# Design review: an antibody Fv against a DUF3127 protein

The target was a DUF3127 domain-containing protein from Prevotellaceae.

Target sequence: MEFTGKIKVVLPEVSGTSSHGEWKSQQYVVETEEQYPKRLLFEVFGAEKIQQFDIHEGEKVTVSFDPTAREHEGKWFGSNRAWNIVKL

Starting Fv, numbered sequentially along each chain: VH: QVQLKQSGAELMKPGASVKISCKATGYTFTDYWMEWVKQRPGHGLEWIGEIYPDDDTINYNEKFKGKATLTADTSSNTAYMQLSSLTSEDSAVYYCARDREGEFPWLDLFGMDFWGQGTSVTVSS VL: DIQLTQSPASLSASVGETVTITCRASGNIGKRLAWYQQKQGKSPQLLVYNVNNLADGVPSRFSGSGSGTQYSLKINSLQPEDFGNYYCQHEDSGRSTFGGGTKLELK

Computed backbone of the complex, before any changes:
């Protein structure tokens, strides 16, 4: 899926340690440029991708992402994980 | 539906190399660790190593460093394991398996939830 | 590195019996333990993840328990399809290991 807009928020990095080792993720909010804007919360996973995409507040981007959801212990968890960012 | 399809059985001579493939379908290949497991006839399961296809991060069992080489091709959603300098000790069934940690590592879930059918490697003595 | 010791190595039981298989870790492994079933000629299948959670499609007659270094898999009211090999598994910091296995045979 694709979403095009302006980066409104860069959220703090989060990290932890799983059975496979250390992981890192960062979430962002992108907003369309229209009278009644739409917003997408998306995630960049991994220290290398976070550095590579180098996303800053105010940048115009097209986000390519895979929406996913997983059930665990009767609760649902969702993510929009970006696999590509194109700066406009 | 998640499926892992492995390449067919191999009959090899000592000293040769073999490359086993594991094609993934039904999920986002780059979001999940891929595990490799060895099982010799009449023996238990032995962990070889794992690869994260998104960035090619690899963890090896120390015993298999220099023996096994893990790679992933994200354009074909296929993981590979190459075994080098084959001996009779390498005669086994080899499995690929998906780790269930996936997209949500903070849930601290693990376990190999989908397995390939296995690839038999026989090294003539 | 953590080592896992399964017991018993083999076990004979009848349909309808209840059996328990144990897995002892060489150090504290917390909730990072899984159980697998392997029927003859088949790939392993995940039974239990994170000590006590049943994988999808696993019958409720299976249950896992334990903490620290001592873990168990219990099978209530054995069915004919339950005979085969069972393995425990742990992973931490990108290093995984399997227990030696338990063969469950029809008496």

All structures and binding outcomes here were computed predictions, and none was measured in an experiment.

## 1. Heavy-chain Asp99 to asparagine

On this prediction, asparagine in place of heavy-chain Asp99 in CDR-H3 made binding weaker. Both side chains hydrogen-bonded to target His20 and packed against it, so the local contacts did not explain the loss. Elsewhere, CDR-H3 gained contacts, but heavy-chain Asp31 and Tyr52 let go of target Arg81, and Tyr52 also left target Phe45. The starting Fv remained the working design.

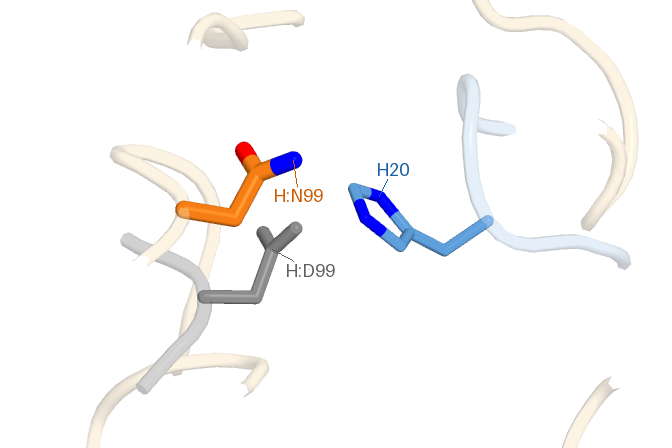
Asparagine (orange) in place of heavy-chain Asp99 (gray), with target His20 (blue). The close-ups each come from a single predicted structure, whose polar contacts are dashed; only those that persist from model to model count as bonds in the text.

## 2. Heavy-chain Asp99 to glutamine

With glutamine in place of heavy-chain Asp99, the Fv was predicted to bind far worse. Aspartate had engaged target His20, whereas this variant could not be placed reliably on the target. The longer side chain may have fitted poorly beside the histidine.

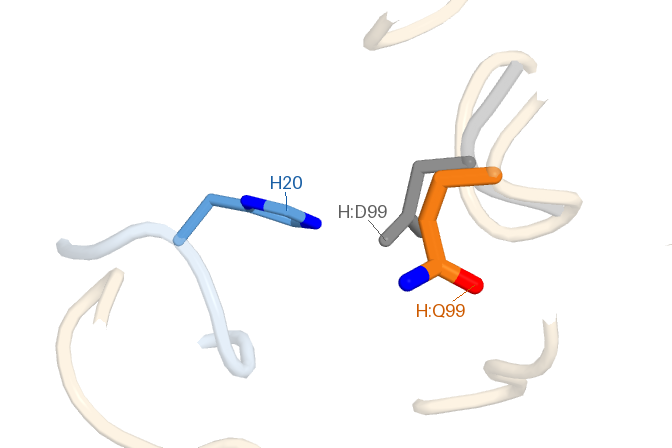
Glutamine in place of heavy-chain Asp99, with target His20.

## 3. Substitutions in CDR-H2, CDR-H3 and CDR-L3

This variant put isoleucine in place of heavy-chain Tyr52, glutamine in place of heavy-chain Glu103, leucine in place of light-chain Glu91 and aspartate in place of light-chain Ser93. Following these substitutions, predicted binding was reduced.

Isoleucine lost the tyrosine's packing on target Phe45 and its hydrogen bond to target Arg81. Leucine lay against target Ser19 and His20 but could not replace the glutamate's hydrogen bond to the histidine. Glutamine kept touching target Thr68 without hydrogen-bonding to it, and aspartate preserved the backbone bond to target Ser19. Lost polar contacts plausibly contributed, though no substitution was isolated.

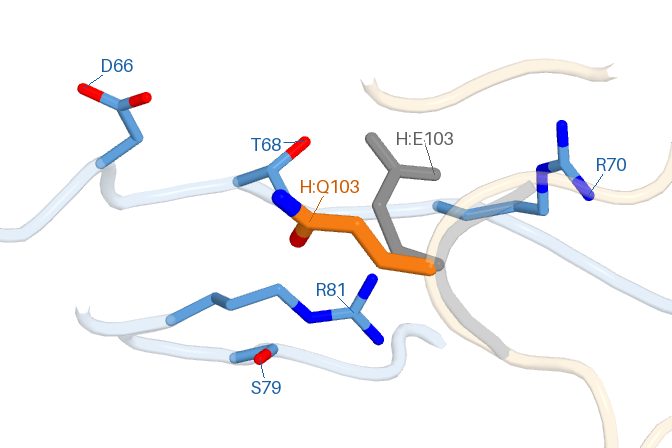
Glutamine in place of heavy-chain Glu103, with target Asp66, Thr68, Arg70, Ser79 and Arg81.

## 4. Heavy-chain Asp99 and Phe110

Checked in silico, glutamate in place of heavy-chain Asp99 with arginine in place of heavy-chain Phe110 looked like a large downgrade. Phe110 had only grazed target Ser19, and no dependable complex emerged to show new contacts. Glutamate kept the charge beside target His20 but added length, as glutamine had. That suggested a size limit, although the arginine could also have been responsible.

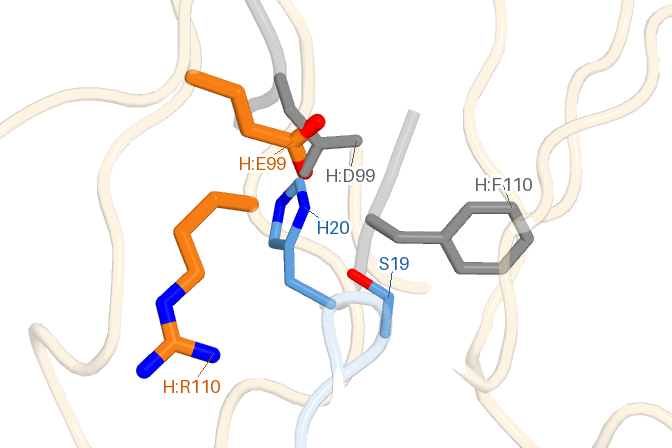
Glutamate and arginine in place of heavy-chain Asp99 and Phe110, with target Ser19 and His20.

## 5. Substitutions across the heavy-chain CDRs and CDR-L3

The heavy chain received arginine in place of Glu35, phenylalanine in place of Tyr52 and valine in place of Leu109, alongside leucine in place of light-chain Glu91. Per the model, the combination probably impaired recognition severely.

The binding geometry became too uncertain to assign a cause. The substitutions reversed a charge near target His20, removed the groups that had hydrogen-bonded to target Arg81 and His20, and shortened a side chain that had rested on target Arg70 and His72.

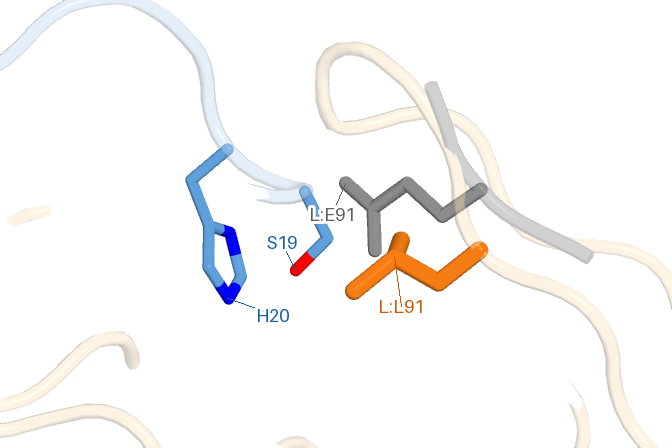
Leucine in place of light-chain Glu91, with target Ser19 and His20.

## 6. Light-chain Glu91

The variant with glutamine in place of light-chain Glu91 was predicted to bind about equally well. The amide packed on target Ser19 and hydrogen-bonded to target His20 just as the acid had, so this CDR-L3 position apparently did not need a charge. The working design stayed unchanged.

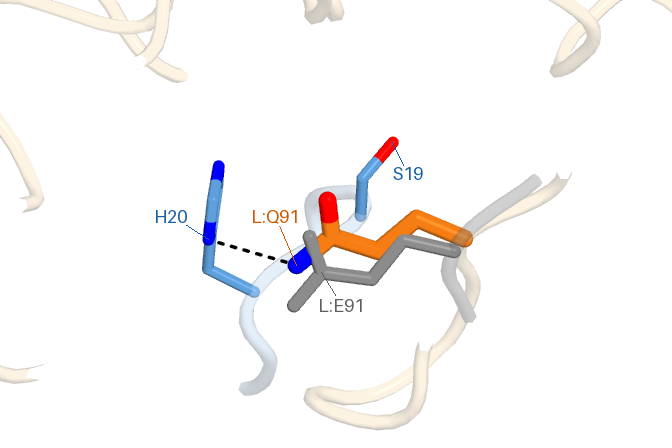
Glutamine in place of light-chain Glu91, with target Ser19 and His20.

## 7. Heavy-chain Asp31 and Trp33

On this prediction, glutamine in place of heavy-chain Asp31 and serine in place of heavy-chain Trp33 made binding much weaker. In CDR-H1, the aspartate had formed a salt bridge with target Arg81, and the tryptophan had lain against target His20. The variant had no trustworthy binding mode. Losing the large ring beside the histidine was a plausible cause, but could not be separated from losing the charge.

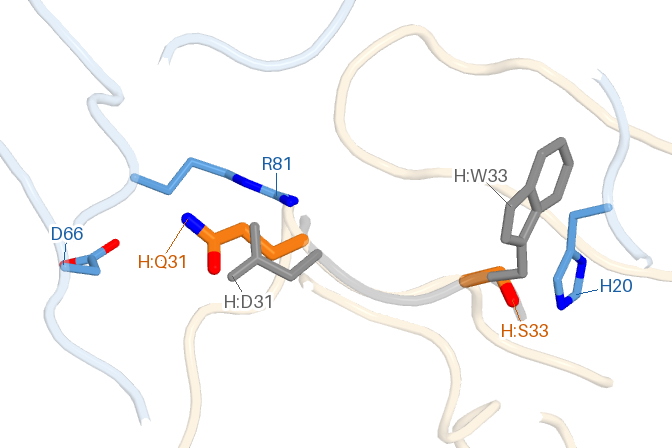
Glutamine and serine in place of heavy-chain Asp31 and Trp33, with target His20, Asp66 and Arg81.

## 8. Substitutions in CDR-H1, CDR-H3 and CDR-L1

The heavy chain received phenylalanine in place of Asp31, glutamine in place of Glu103 and aspartate in place of Phe110, alongside lysine in place of light-chain Arg32. Following these substitutions, predicted binding was enhanced, and all four entered the working design.

Phe31 traded the salt bridge for packing across target Asp66, Arg81, Ala82 and Trp83. Gln103 hydrogen-bonded to target Ser79 and the Asp66 backbone, replacing bonds to target Thr68 and Arg81. An amide can donate hydrogen bonds where a carboxylate cannot, which may have suited this site. Heavy-chain Thr28 also gained a hydrogen bond to target Asp66.

Asp110 made no consistent contact, and Lys32 kept little of the arginine's hold on target Thr17 to Ser19. The gain could be credited only to the combination.

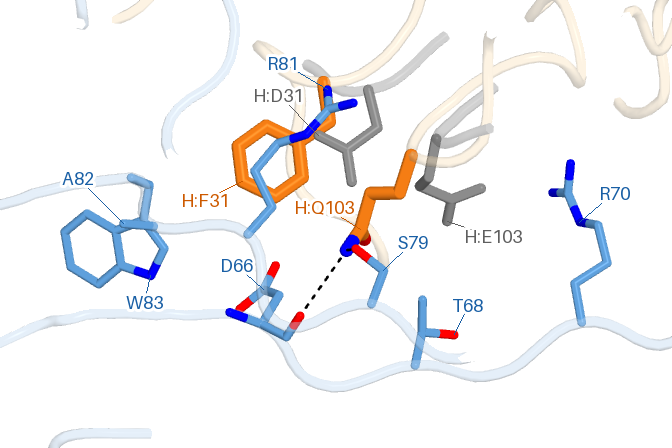
Glutamine and phenylalanine in place of heavy-chain Glu103 and Asp31, with target Asp66, Thr68, Ser79, Arg81 and Trp83.

## 9. Heavy-chain Gln103 and light-chain Ser93

With tyrosine in place of heavy-chain Gln103 and glutamine in place of light-chain Ser93, the Fv was predicted to bind far worse. No reliable arrangement of the complex emerged. Ser93 had bonded to target Ser19 through its backbone, whereas Gln103 had used its side chain to reach target Asp66 and Ser79. The bulky tyrosine was therefore the likelier cause, though unproven.

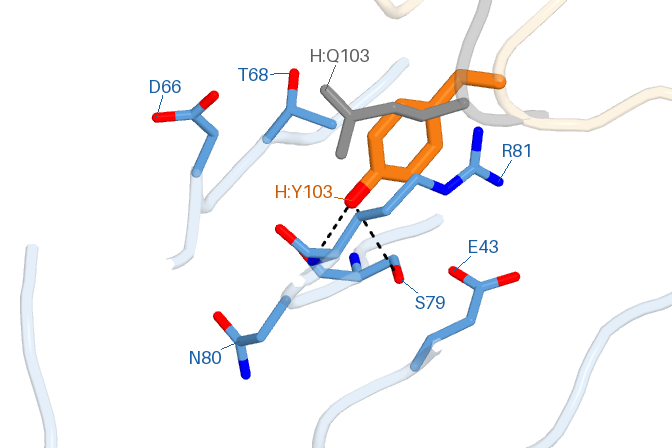
Tyrosine in place of heavy-chain Gln103, with target Asp66, Thr68, Ser79 and Arg81.

## 10. Heavy-chain Thr28

Checked in silico, arginine in place of heavy-chain Thr28 looked like an upgrade, and it joined the working design. The threonine's hydrogen bond to target Asp66 became a salt bridge, and the arginine also packed against target Trp83. Its length and positive charge probably let this CDR-H1 position engage the acid and the aromatic ring together.

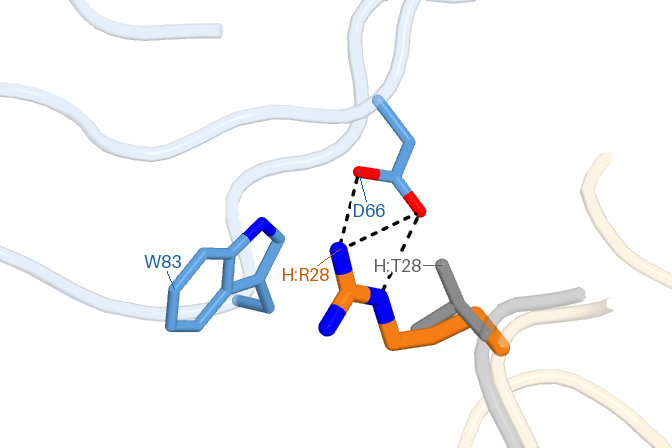
Arginine in place of heavy-chain Thr28, with target Asp66 and Trp83.

## 11. Substitutions in CDR-H1, CDR-H3 and CDR-L3

The heavy chain received threonine in place of Arg28, lysine in place of Phe31 and tyrosine in place of Gln103, alongside lysine in place of light-chain Glu91. Per the model, recognition was probably greatly impaired.

Heavy-chain positions 28 and 31 both lost target Asp66 and Trp83, with Lys31 turning to target Thr68. Tyr103 kept the packing but lacked the glutamine's hydrogen bonds to target Asp66 and Ser79, and light-chain Lys91 made no hydrogen bond to target His20. Heavy-chain Tyr52 and Asp54 also lost contacts, so the damage appeared widespread.

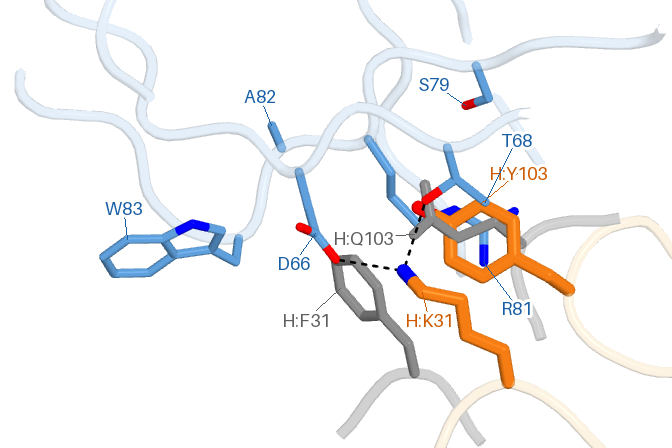
Tyrosine and lysine in place of heavy-chain Gln103 and Phe31, with target Asp66, Thr68, Ser79, Arg81 and Trp83.

## 12. Light-chain Ser93

The variant with asparagine in place of light-chain Ser93 was expected to bind about equally well and was not carried forward. Both residues bonded to target Ser19 backbone to backbone, which probably made this modest side-chain change unimportant.

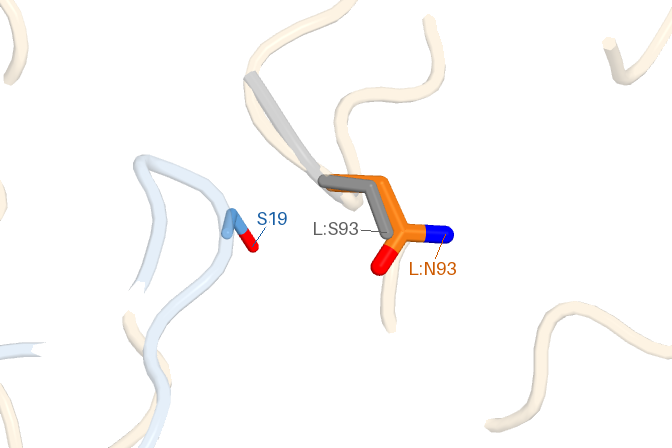
Asparagine in place of light-chain Ser93, with target Ser19.

## 13. Heavy-chain Phe31, Glu101 and Phe104 with light-chain Ser93

The heavy chain received asparagine in place of Phe31, aspartate in place of Glu101 and proline in place of Phe104, alongside asparagine in place of light-chain Ser93. On this prediction, binding became much weaker.

Phe104 had covered target Thr68 to Arg70 and Phe77 to Ser79, a strand surface that proline only skimmed. The shorter Asp101 lost the hydrogen bond to target Ser18, and Asn31 exchanged broad packing for a hydrogen bond to target Asp66. Since the light-chain substitution had been neutral alone, the heavy-chain changes were the probable cause.

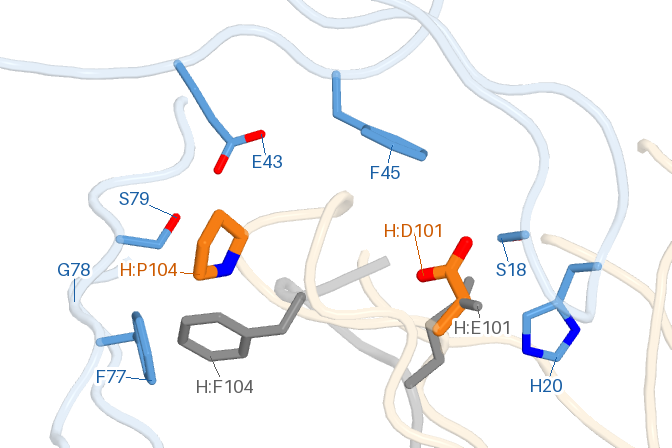
Proline and aspartate in place of heavy-chain Phe104 and Glu101, with target Ser18, His20, Phe77, Gly78 and Ser79.

## 14. Light-chain Asp92

With serine in place of light-chain Asp92, predicted binding was about the same. The aspartate had only brushed target Ser18 and Ser19, and serine brushed Ser19 alone, so little seemed to depend on this CDR-L3 side chain. The working design kept aspartate.

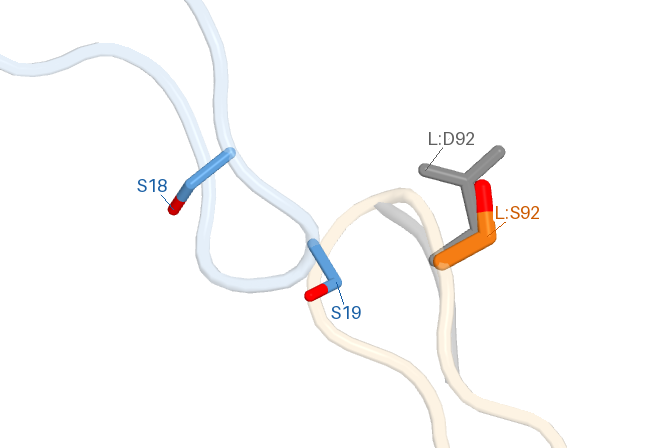
Serine in place of light-chain Asp92, with target Ser18 and Ser19.

## 15. Heavy-chain Arg100 and light-chain Glu91

Following the introduction of leucine in place of heavy-chain Arg100 and glutamine in place of light-chain Glu91, predicted binding was enhanced. Both entered the working design.

Arg100, in CDR-H3, had made a backbone hydrogen bond to target Arg70 but also brought two positive charges close together. Leucine scarcely met Arg70, which now hydrogen-bonded to light-chain Tyr49 in the framework. Gln91 preserved the glutamate's contacts and had been neutral in the starting Fv, so relief of charge repulsion was the likelier explanation.

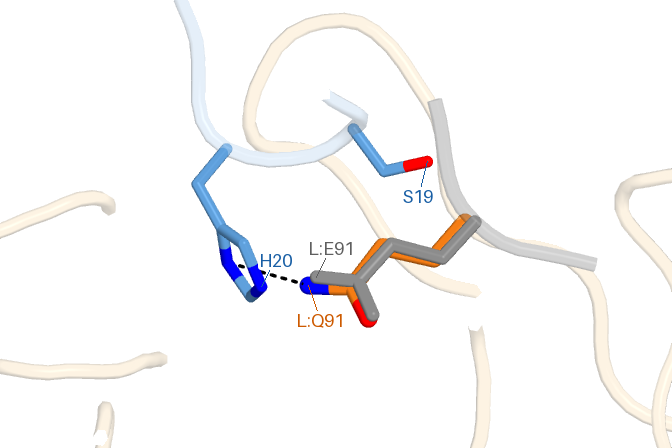
Glutamine in place of light-chain Glu91, with target Ser19 and His20.

## 16. Heavy-chain Pro105

Checked in silico, leucine in place of heavy-chain Pro105 looked like a downgrade. Leucine still packed against target Trp23 and Phe45, but heavy-chain Glu101 lost target Ser18 and His20, and light-chain Tyr49 lost target Arg70. Proline's rigid backbone may have held CDR-H3 in a shape that supported those contacts.

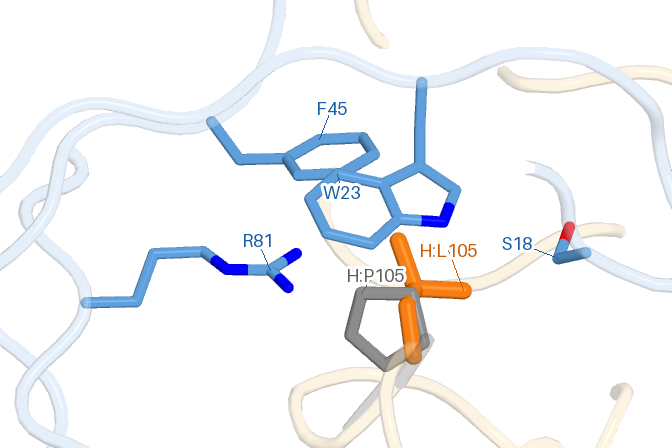
Leucine in place of heavy-chain Pro105, with target Ser18, Trp23, Phe45 and Arg81.

## 17. Heavy-chain Leu107

Per the model, tyrosine in place of heavy-chain Leu107 probably impaired recognition. Either residue rested on target His72 and Phe77. With tyrosine, however, heavy-chain Leu109 left His72, and light-chain Lys31 and Tyr49 lost their bonds to target Glu73 and Arg70, respectively. The larger ring in CDR-H3 may have displaced its neighbors.

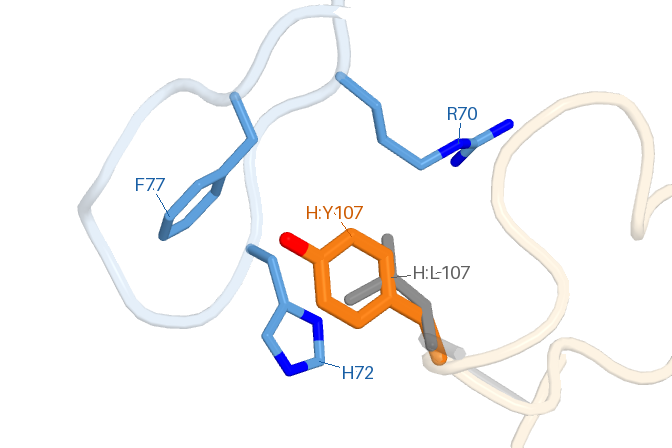
Tyrosine in place of heavy-chain Leu107, with target Arg70, His72 and Phe77.

## The final design and what the target favored

Variant 15 was the best overall, with a confidently modelled interface and far better predicted binding than the starting Fv. Its substitutions were heavy-chain Arg28, Phe31, Leu100, Gln103 and Asp110, and light-chain Lys32 and Gln91.

Final sequence: VH: QVQLKQSGAELMKPGASVKISCKATGYRFTFYWMEWVKQRPGHGLEWIGEIYPDDDTINYNEKFKGKATLTADTSSNTAYMQLSSLTSEDSAVYYCARDLEGQFPWLDLDGMDFWGQGTSVTVSS VL: DIQLTQSPASLSASVGETVTITCRASGNIGKKLAWYQQKQGKSPQLLVYNVNNLADGVPSRFSGSGSGTQYSLKINSLQPEDFGNYYCQHQDSGRSTFGGGTKLELK

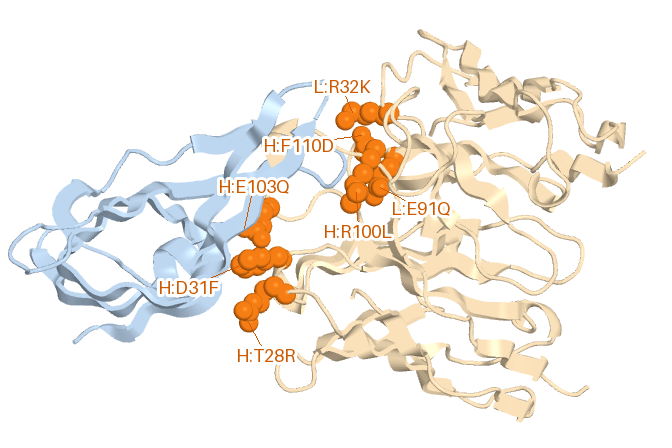
The final complex, with the target pale blue, the binder pale orange and side chains that differ from the start as orange spheres.

Around the target's Ser18 to His20 loop, the predictions favored close packing and hydrogen bonds. Heavy-chain Trp33, Glu50, Asp99 and Glu101 surrounded the histidine, and position 99 preferred its short acid to either amide. Light-chain position 91 accepted glutamate or glutamine, while 92 and 93 tolerated small polar replacements.

Across the target's strands, they favored a hydrophobic stretch of CDR-H3: heavy-chain Phe104 spread over the sheet, Pro105 and Trp106 against target Trp23, and Leu107 and Leu109 by target His72. Near target Asp66, Arg81 and Trp83, the preferred heavy-chain set was a long cation at 28, an aromatic ring at 31 and an amide at 103, though only the arginine was tested alone. Heavy-chain Tyr52 and Asp54 added polar links to target Arg81 and Lys49.

The predictions argued against replacing heavy-chain Asp99, exchanging Pro105 for leucine or enlarging Leu107 to tyrosine. Less directly, the combined variants argued against a positive charge beside target Arg70, tyrosine at heavy-chain 103, and removing the rings at heavy-chain 31, 33, 52 or 104.